Biochemist: A tryptophan sits in a loop at this site on the target, a reverse transcriptase-like protein from Chloroflexota.

The target is: MIAQHGIESPFQHLTLFADGSLGAHHAGAGVVVVDRWQHIVAVANRTLPVMTNNEAEYAGLLLAMEIAHTLHAEFIEVRLDSEVVVFQMIGRFAVNSPALRQWHQQAAALARHFTKVRYTHIKRERNNIADALAVEASAGREWRTLLPEG

The starting 64-residue minibinder is: SEMIEAVKKFVEELLENEDLSESSAVPYAAEYMMKYFPDATIEEWFEAVEVVKKLWREYEERKQ

Predicted starting complex, target first:
């Protein structure tokens, strides 16, 4: 069998589920990474300092994009159950909060690493894994699973 | 499915031996699924997580 030269990464196209959550002493971000064959290839979360709910949702987006960049993805879709984050990133909502403007600017800067980024609003029921990971991180319990060797 | 039944048995044993929050049961199930069912799809994972949450709620109801 002849191997393809310049072989695209098995992670060239990724879908990432992201969520943020608030706990008593921390915020948390959670991410689930899915390849184009619908297999889960990574899960991750991150404990964060106290912040607002919208900031935690942005932190989820940033964590997702960081992971996608580490995996050398070229085309990504990030799915979130936050209307605010999704609609601010696609330009439908204004970003008037100075704090959210900083998060939005960081996300936009990370987006430039990819050929294409799509932001999709999903129902909370379709984000139950990322939500649980974010809740765990907001309680100080990090569950970062190492990425499979490619 | 085979994965769902395996996850149910794993989580039932955890709940009998551990005092877990609903959210904690999910990452334990996720580690189990990644280890033993690496070809499971995201849709199968959504289903499994809902089963895990249902088991947790049933366990909590029996404690009351």
């Amino acid at each position: 069998m002849i191997a393809q030269h310049g072989i695209e990464s098995p992670f060239q196209h990724l879908t990432l589920f992201a969520d943020g959550s608030l706990g008593a002493h921390h915020a948390g971000a959670g991410v689930v990474v899915v390849d184009r064959w619908q297999h889960i290839v990574a899960v991750a979360n991150r404990t964060l300092p106290v912040m607002t709910n919208n900031e935690a949702e942005y932190a989820g987006l940033l964590l997702a994009m960081e992971i996608a960049h580490t995996l050398h993805a070229e085309f990504i879709e990030v799915r979130l159950d936050s209307e605010v984050v999704v609609f601010q990133m696609i330009g439908r909502f204004a970003v008037n909060s100075p704090a959210l403007r900083q998060w939005h600017q960081q996300a936009a800067a990370l987006a430039r690493h990819f050929t294409k980024v799509r932001y999709t609003h999903i129902k909370r029921e379709r984000n139950n894994i990322a939500d649980a990971l974010a809740v765990e991180a907001s309680a100080g319990r990090e569950w970062r699973t190492l990425l499979p060797e490619g | 499915s085979e994965m769902i039944e395996a996850v149910k048995k794993f989580v039932e044993e955890l709940l009998e031996n551990e005092d877990l929050s609903e959210s904690s049961a999910v990452p334990y199930a996720a580690e189990y699924m990644m280890k033993y069912f690496p070809d499971a799809t995201i849709e199968e994972w959504f289903e499994a997580v809902e089963v895990v949450k249902k088991l947790w709620r049933e366990y909590e109801e029996r404690k009351q």

Structural biologist: That is target W143, which meets the binder's second helix, while the third helix lies against target F17, N128 and I129. All structures and binding effects here are computed predictions, not measurements.

Biochemist: Binder A40 grazes target Q38, H39 and I40, and binder V49 rests on target N128 and I129. Does A40->K + V49->I improve binding?

Structural biologist: No, it is predicted to be roughly neutral. Both keep the same partners, so the extra bulk seems to add little. The start remains the working design.

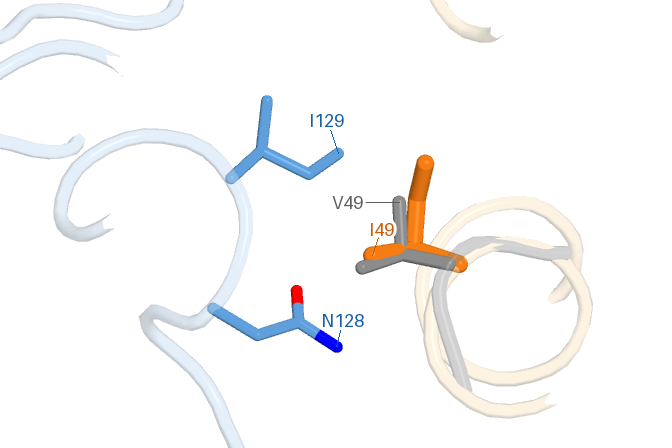
V49->I beside target N128 and I129, with the old side chain gray, the new one orange and target residues blue. These views use one predicted model apiece and draw its polar contacts as dashes; the description keeps to bonds found in a majority of the models.

Biochemist: Binder S24 hydrogen-bonds to target E136 through backbone and side chain, and binder E50 bonds to target N128. How does S24->K + E50->D affect affinity?

Structural biologist: Predicted affinity falls sharply. The lysine keeps the backbone bond but otherwise only leans on E136, while the aspartate still bonds to N128. Lysine may fit poorly here despite its complementary charge.

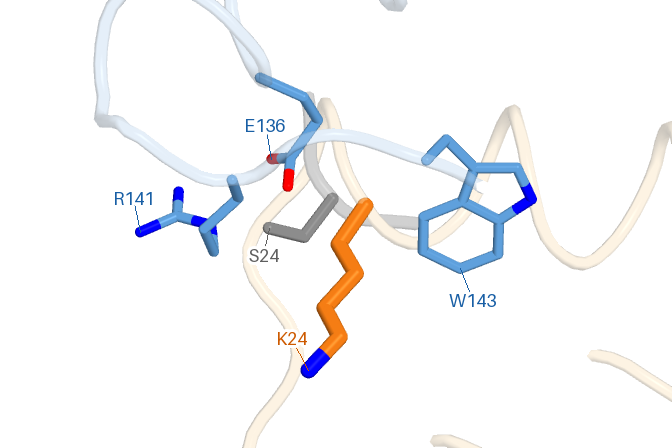
S24->K with target E136, R141 and W143.

Biochemist: Binder Y28 lies on target W143, and binder E43 forms a salt bridge with target R126. Is Y28->F + E43->Q enhancing, neutral or detrimental?

Structural biologist: Detrimental, by prediction. Phenylalanine still meets W143, but uncharged glutamine hardly reaches R126, and binder M34 leaves target V43. The lost charge pair may contribute.

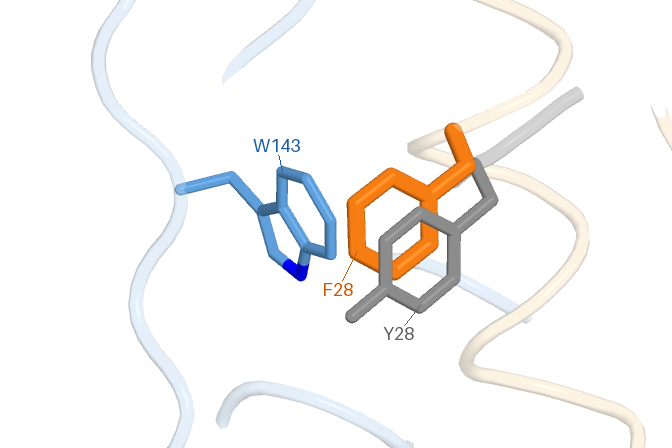
Y28->F against target W143.

Biochemist: Binder S21 only brushes target E136 and R141. Does S21->Y + E43->L, again replacing the partner of R126, help?

Structural biologist: No, modelled binding is far worse. Tyrosine rests on R141, and binder S23 trades its contact with target V135 for a bond to R141. Leucine cannot form the salt bridge, so either mutation could be responsible.

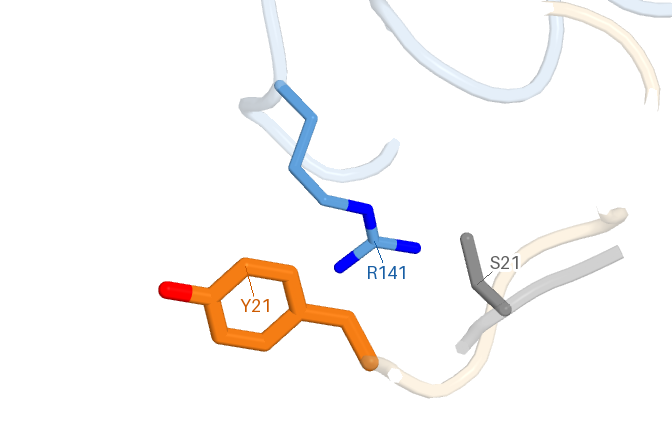
S21->Y near target R141, with the old binder laid onto the new pose.

Biochemist: Binder E31 lies against target W143, and binder K53 skims target N128. What does E31->I + K53->A do to affinity?

Structural biologist: Computed affinity decreases. Isoleucine keeps the W143 contact, alanine has no steady partner, and binder V26 gains target I129. These contacts don't explain the drop.

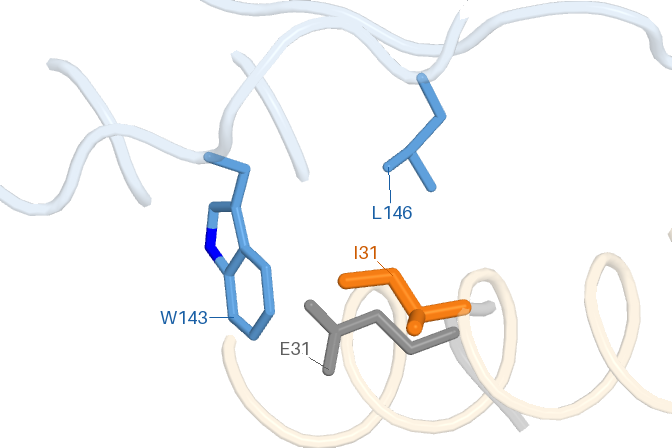
E31->I with target W143 and L146.

Biochemist: How would you classify Y28->K + E31->A, which replaces two side chains touching target W143?

Structural biologist: As detrimental in the prediction. Lysine still lies on W143, while alanine only grazes target L146. Losing the aromatic ring at binder position 28 may matter.

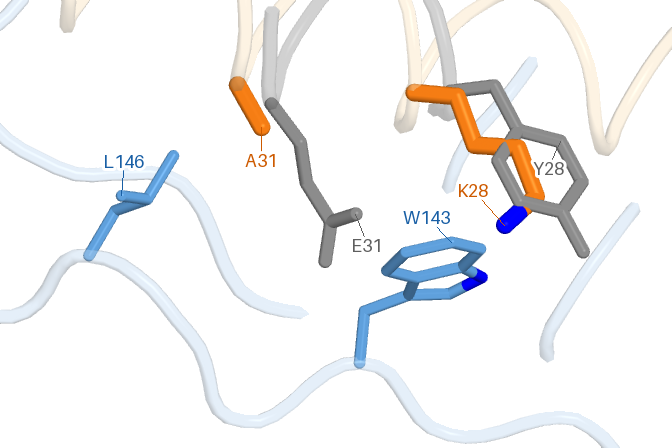
Y28->K + E31->A with target W143 and L146.

Biochemist: Binder S23 touches target V135 and bonds to target E136, and binder E50 bonds to target N128. Does S23->D + E50->D improve binding?

Structural biologist: No, it is expected to weaken it. Both hydrogen bonds go, and binder D23 sits near target D131, where like charges probably repel. The working design is still the start.

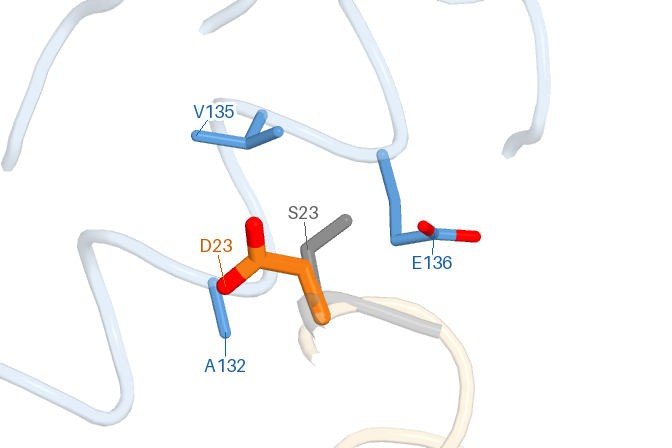
S23->D with target A132, V135 and E136.

Biochemist: Binder D39 barely reaches target H39, and binder E31 lies on target W143. What is the effect of E31->G + D39->E?

Structural biologist: Predicted affinity increases, and this becomes the working design. Binder E39 rests on H39 and makes a backbone hydrogen bond to it. Glycine gives up W143 and binder M34 leaves target V43, but binder S21 now bonds to target E136 and R141. The binder may settle better, though neither mutation can be credited alone.

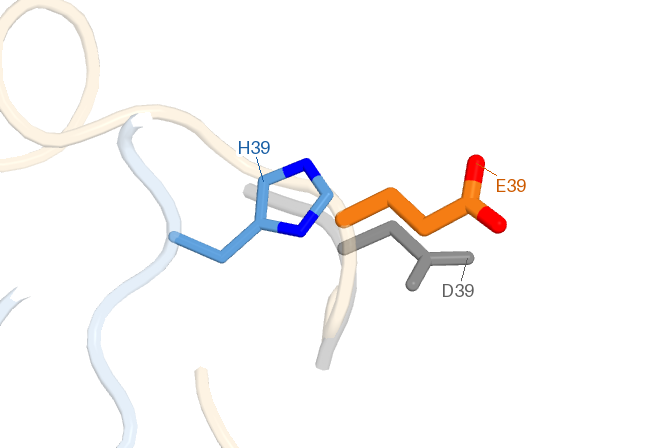
D39->E beside target H39.

Biochemist: Binder E43 pairs with target R126, and binder K53 brushes target N128 and D131. Where does E43->A + K53->M fall?

Structural biologist: It is computed to be strongly detrimental. Neither new residue holds a contact, binder E50 loses its bond to N128, and binder E39 stops resting on target H39. This polar patch may suit charged side chains better.

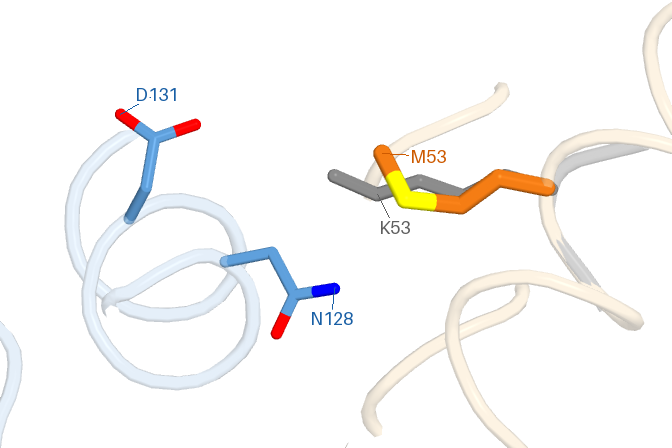
K53->M near target N128 and D131.

Biochemist: Binder S21 bonds to target E136 and R141. Binder F46 sits against target F17, R126 and I129, with a backbone bond to N128. Does S21->H + F46->Y help?

Structural biologist: No, predicted binding is much worse. Histidine keeps only a backbone bond to R141, and tyrosine leaves F17 and bonds to the backbone of R126. Binder S23 and S24 also lose contacts with E136. As with tyrosine earlier, a ring at position 21 may disturb that serine cluster.

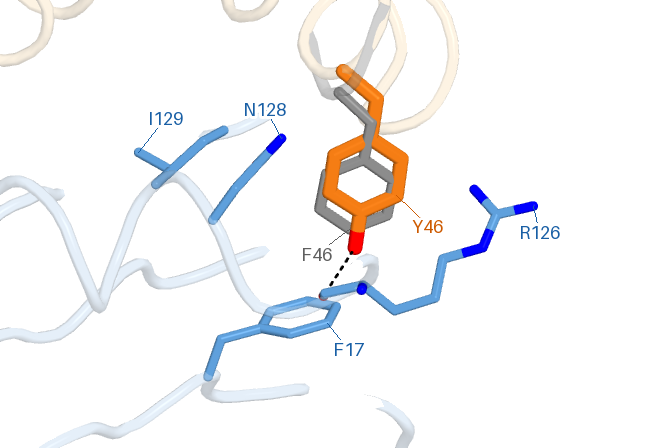
F46->Y with target F17, R126, N128 and I129.

Biochemist: Binder P27 touches target E136 and W143, and binder M34 touches target L146. How does affinity respond to P27->V + M34->W?

Structural biologist: It rises in the prediction, and both mutations join the working design. Valine adds target A132 and L133, while tryptophan spreads over target I40, V41, A42 and L146. The wider nonpolar burial plausibly outweighs the loss of the binder's serine bonds to target R141.

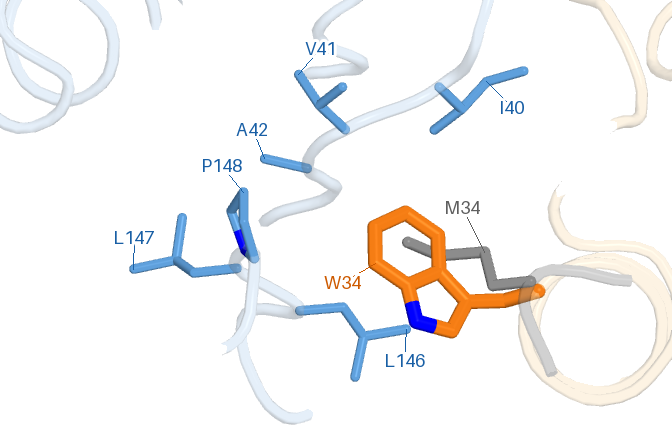
M34->W with target I40, V41, A42, L146, L147 and P148.

Biochemist: Binder E39 has its backbone bond to target H39, and binder F46 contacts target F17, R126 and I129. How do you class E39->V + F46->L?

Structural biologist: Neutral, as modelled, so it isn't kept. Valine preserves the backbone bond, which needs no particular side chain. Leucine loses F17, while at target N128 a bond from binder K53 replaces contact from binder V49.

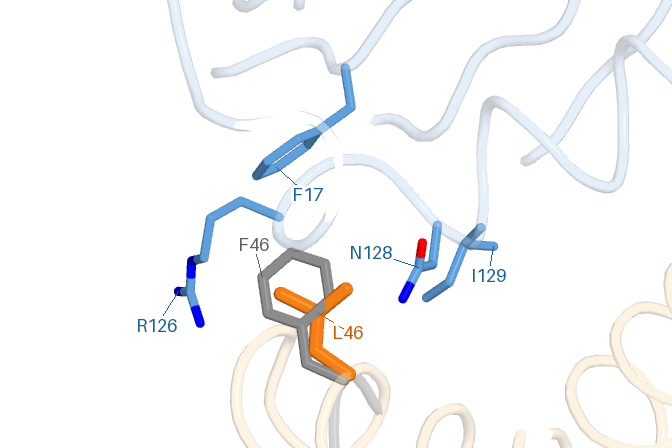
F46->L with target F17, R126, N128 and I129.

Biochemist: Binder W34 covers target I40, V41, A42 and L146, and binder V49 meets target N128 and I129. Is W34->V + V49->I an improvement?

Structural biologist: No, binding is predicted to be far weaker. Valine reaches only L146, and isoleucine only I129. Since V49->I was tolerated in the first step, losing the broad indole ring is the likelier cause.

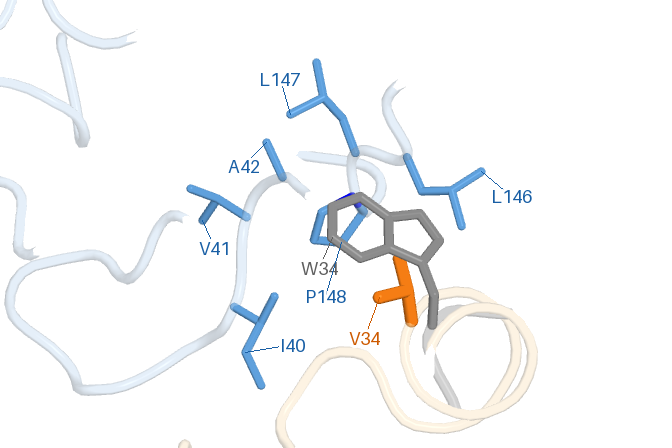
W34->V with target I40, V41, A42, L146, L147 and P148.

Biochemist: Binder S24 bonds twice to target E136, and binder F46 still meets target F17, R126 and I129. What happens to affinity with S24->G + F46->D?

Structural biologist: It is computed to decrease. Glycine retains only the backbone bond, and aspartate just grazes I129. Binder K53 gains a bond to target N128, but the salt bridge to R126 goes, as does binder W34's contact with target I40. Either mutation might be the cause.

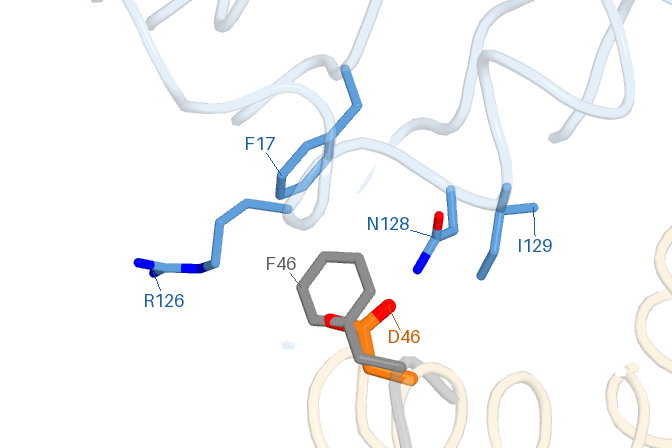
F46->D with target F17, R126, N128 and I129.

Biochemist: Binder Y28 lies on target W143, and F46 has those same partners. Is Y28->H + F46->D enhancing, neutral or detrimental?

Structural biologist: Enhancing, by prediction, and it becomes the working design. Histidine keeps a ring on W143. Aspartate again hardly touches the target, binder K53 bonds to target N128, and the salt bridge is lost. The contacts don't explain the gain, but F46->D is common to both steps, so the difference points to histidine helping, glycine hurting, or both.

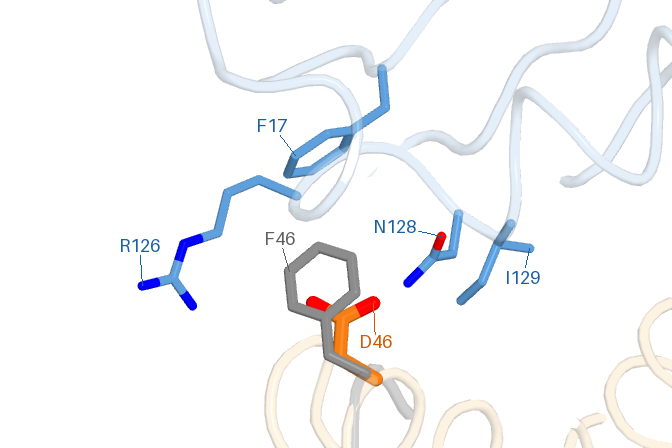
F46->D near target F17, R126, N128 and I129.

Biochemist: Binder S24 has its two bonds to target E136, and binder K53 has one to target N128. Does S24->A + K53->L improve binding?

Structural biologist: No, the prediction is about level, and the working design stays. Alanine keeps the backbone bond, and leucine only skims N128. Both side-chain bonds seem dispensable here, so glycine's earlier cost, if any, may reflect a floppier helix.

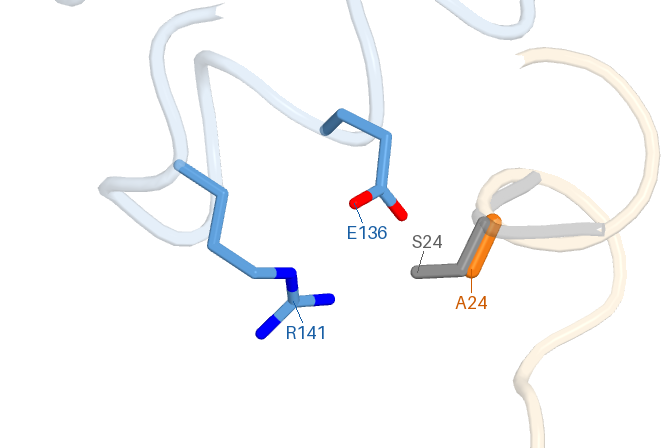
S24->A with target E136 and R141.

Biochemist: Which design is best overall?

Structural biologist: The one carrying P27->V + Y28->H + E31->G + M34->W + D39->E + F46->D. It has a confidently modelled interface and is predicted to bind far better than the start.

Its sequence is: SEMIEAVKKFVEELLENEDLSESSAVVHAAGYMWKYFPEATIEEWDEAVEVVKKLWREYEERKQ

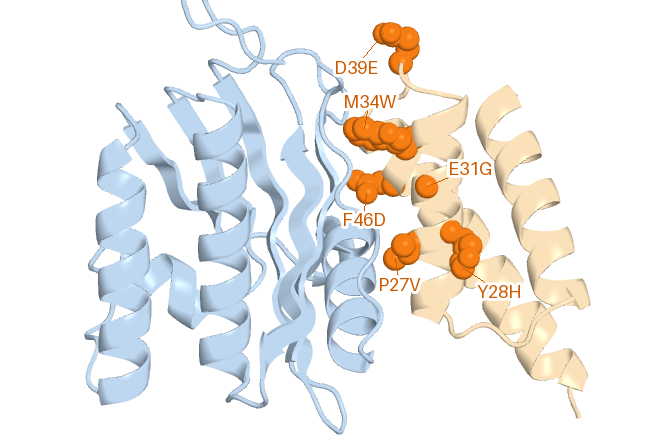
The final complex, with the target pale blue, the binder pale orange and side chains that differ from the start as orange spheres.

Biochemist: So what does this target want from a binder?

Structural biologist: The predictions favor a large aromatic at binder position 34, across the target's I40 to V43 stretch and L146. They favor valine at 27, against target A132, L133 and W143, with histidine at 28 also on W143. Binder I42 and W45, never varied, add nonpolar packing around target I40.

Small residues at binder 21, 23 and 24 suit target E136, the backbone at 39 bonds to target H39, and glutamate at 50 reaches target N128. Position 46 needs no aromatic.

Judging from paired mutations, the predictions discourage rings at 21, acid at 23, lysine or glycine at 24, a small residue at 34 and aspartate at 50. Every replacement of binder E43 also came with weaker predicted binding, although the best design lacks its salt bridge.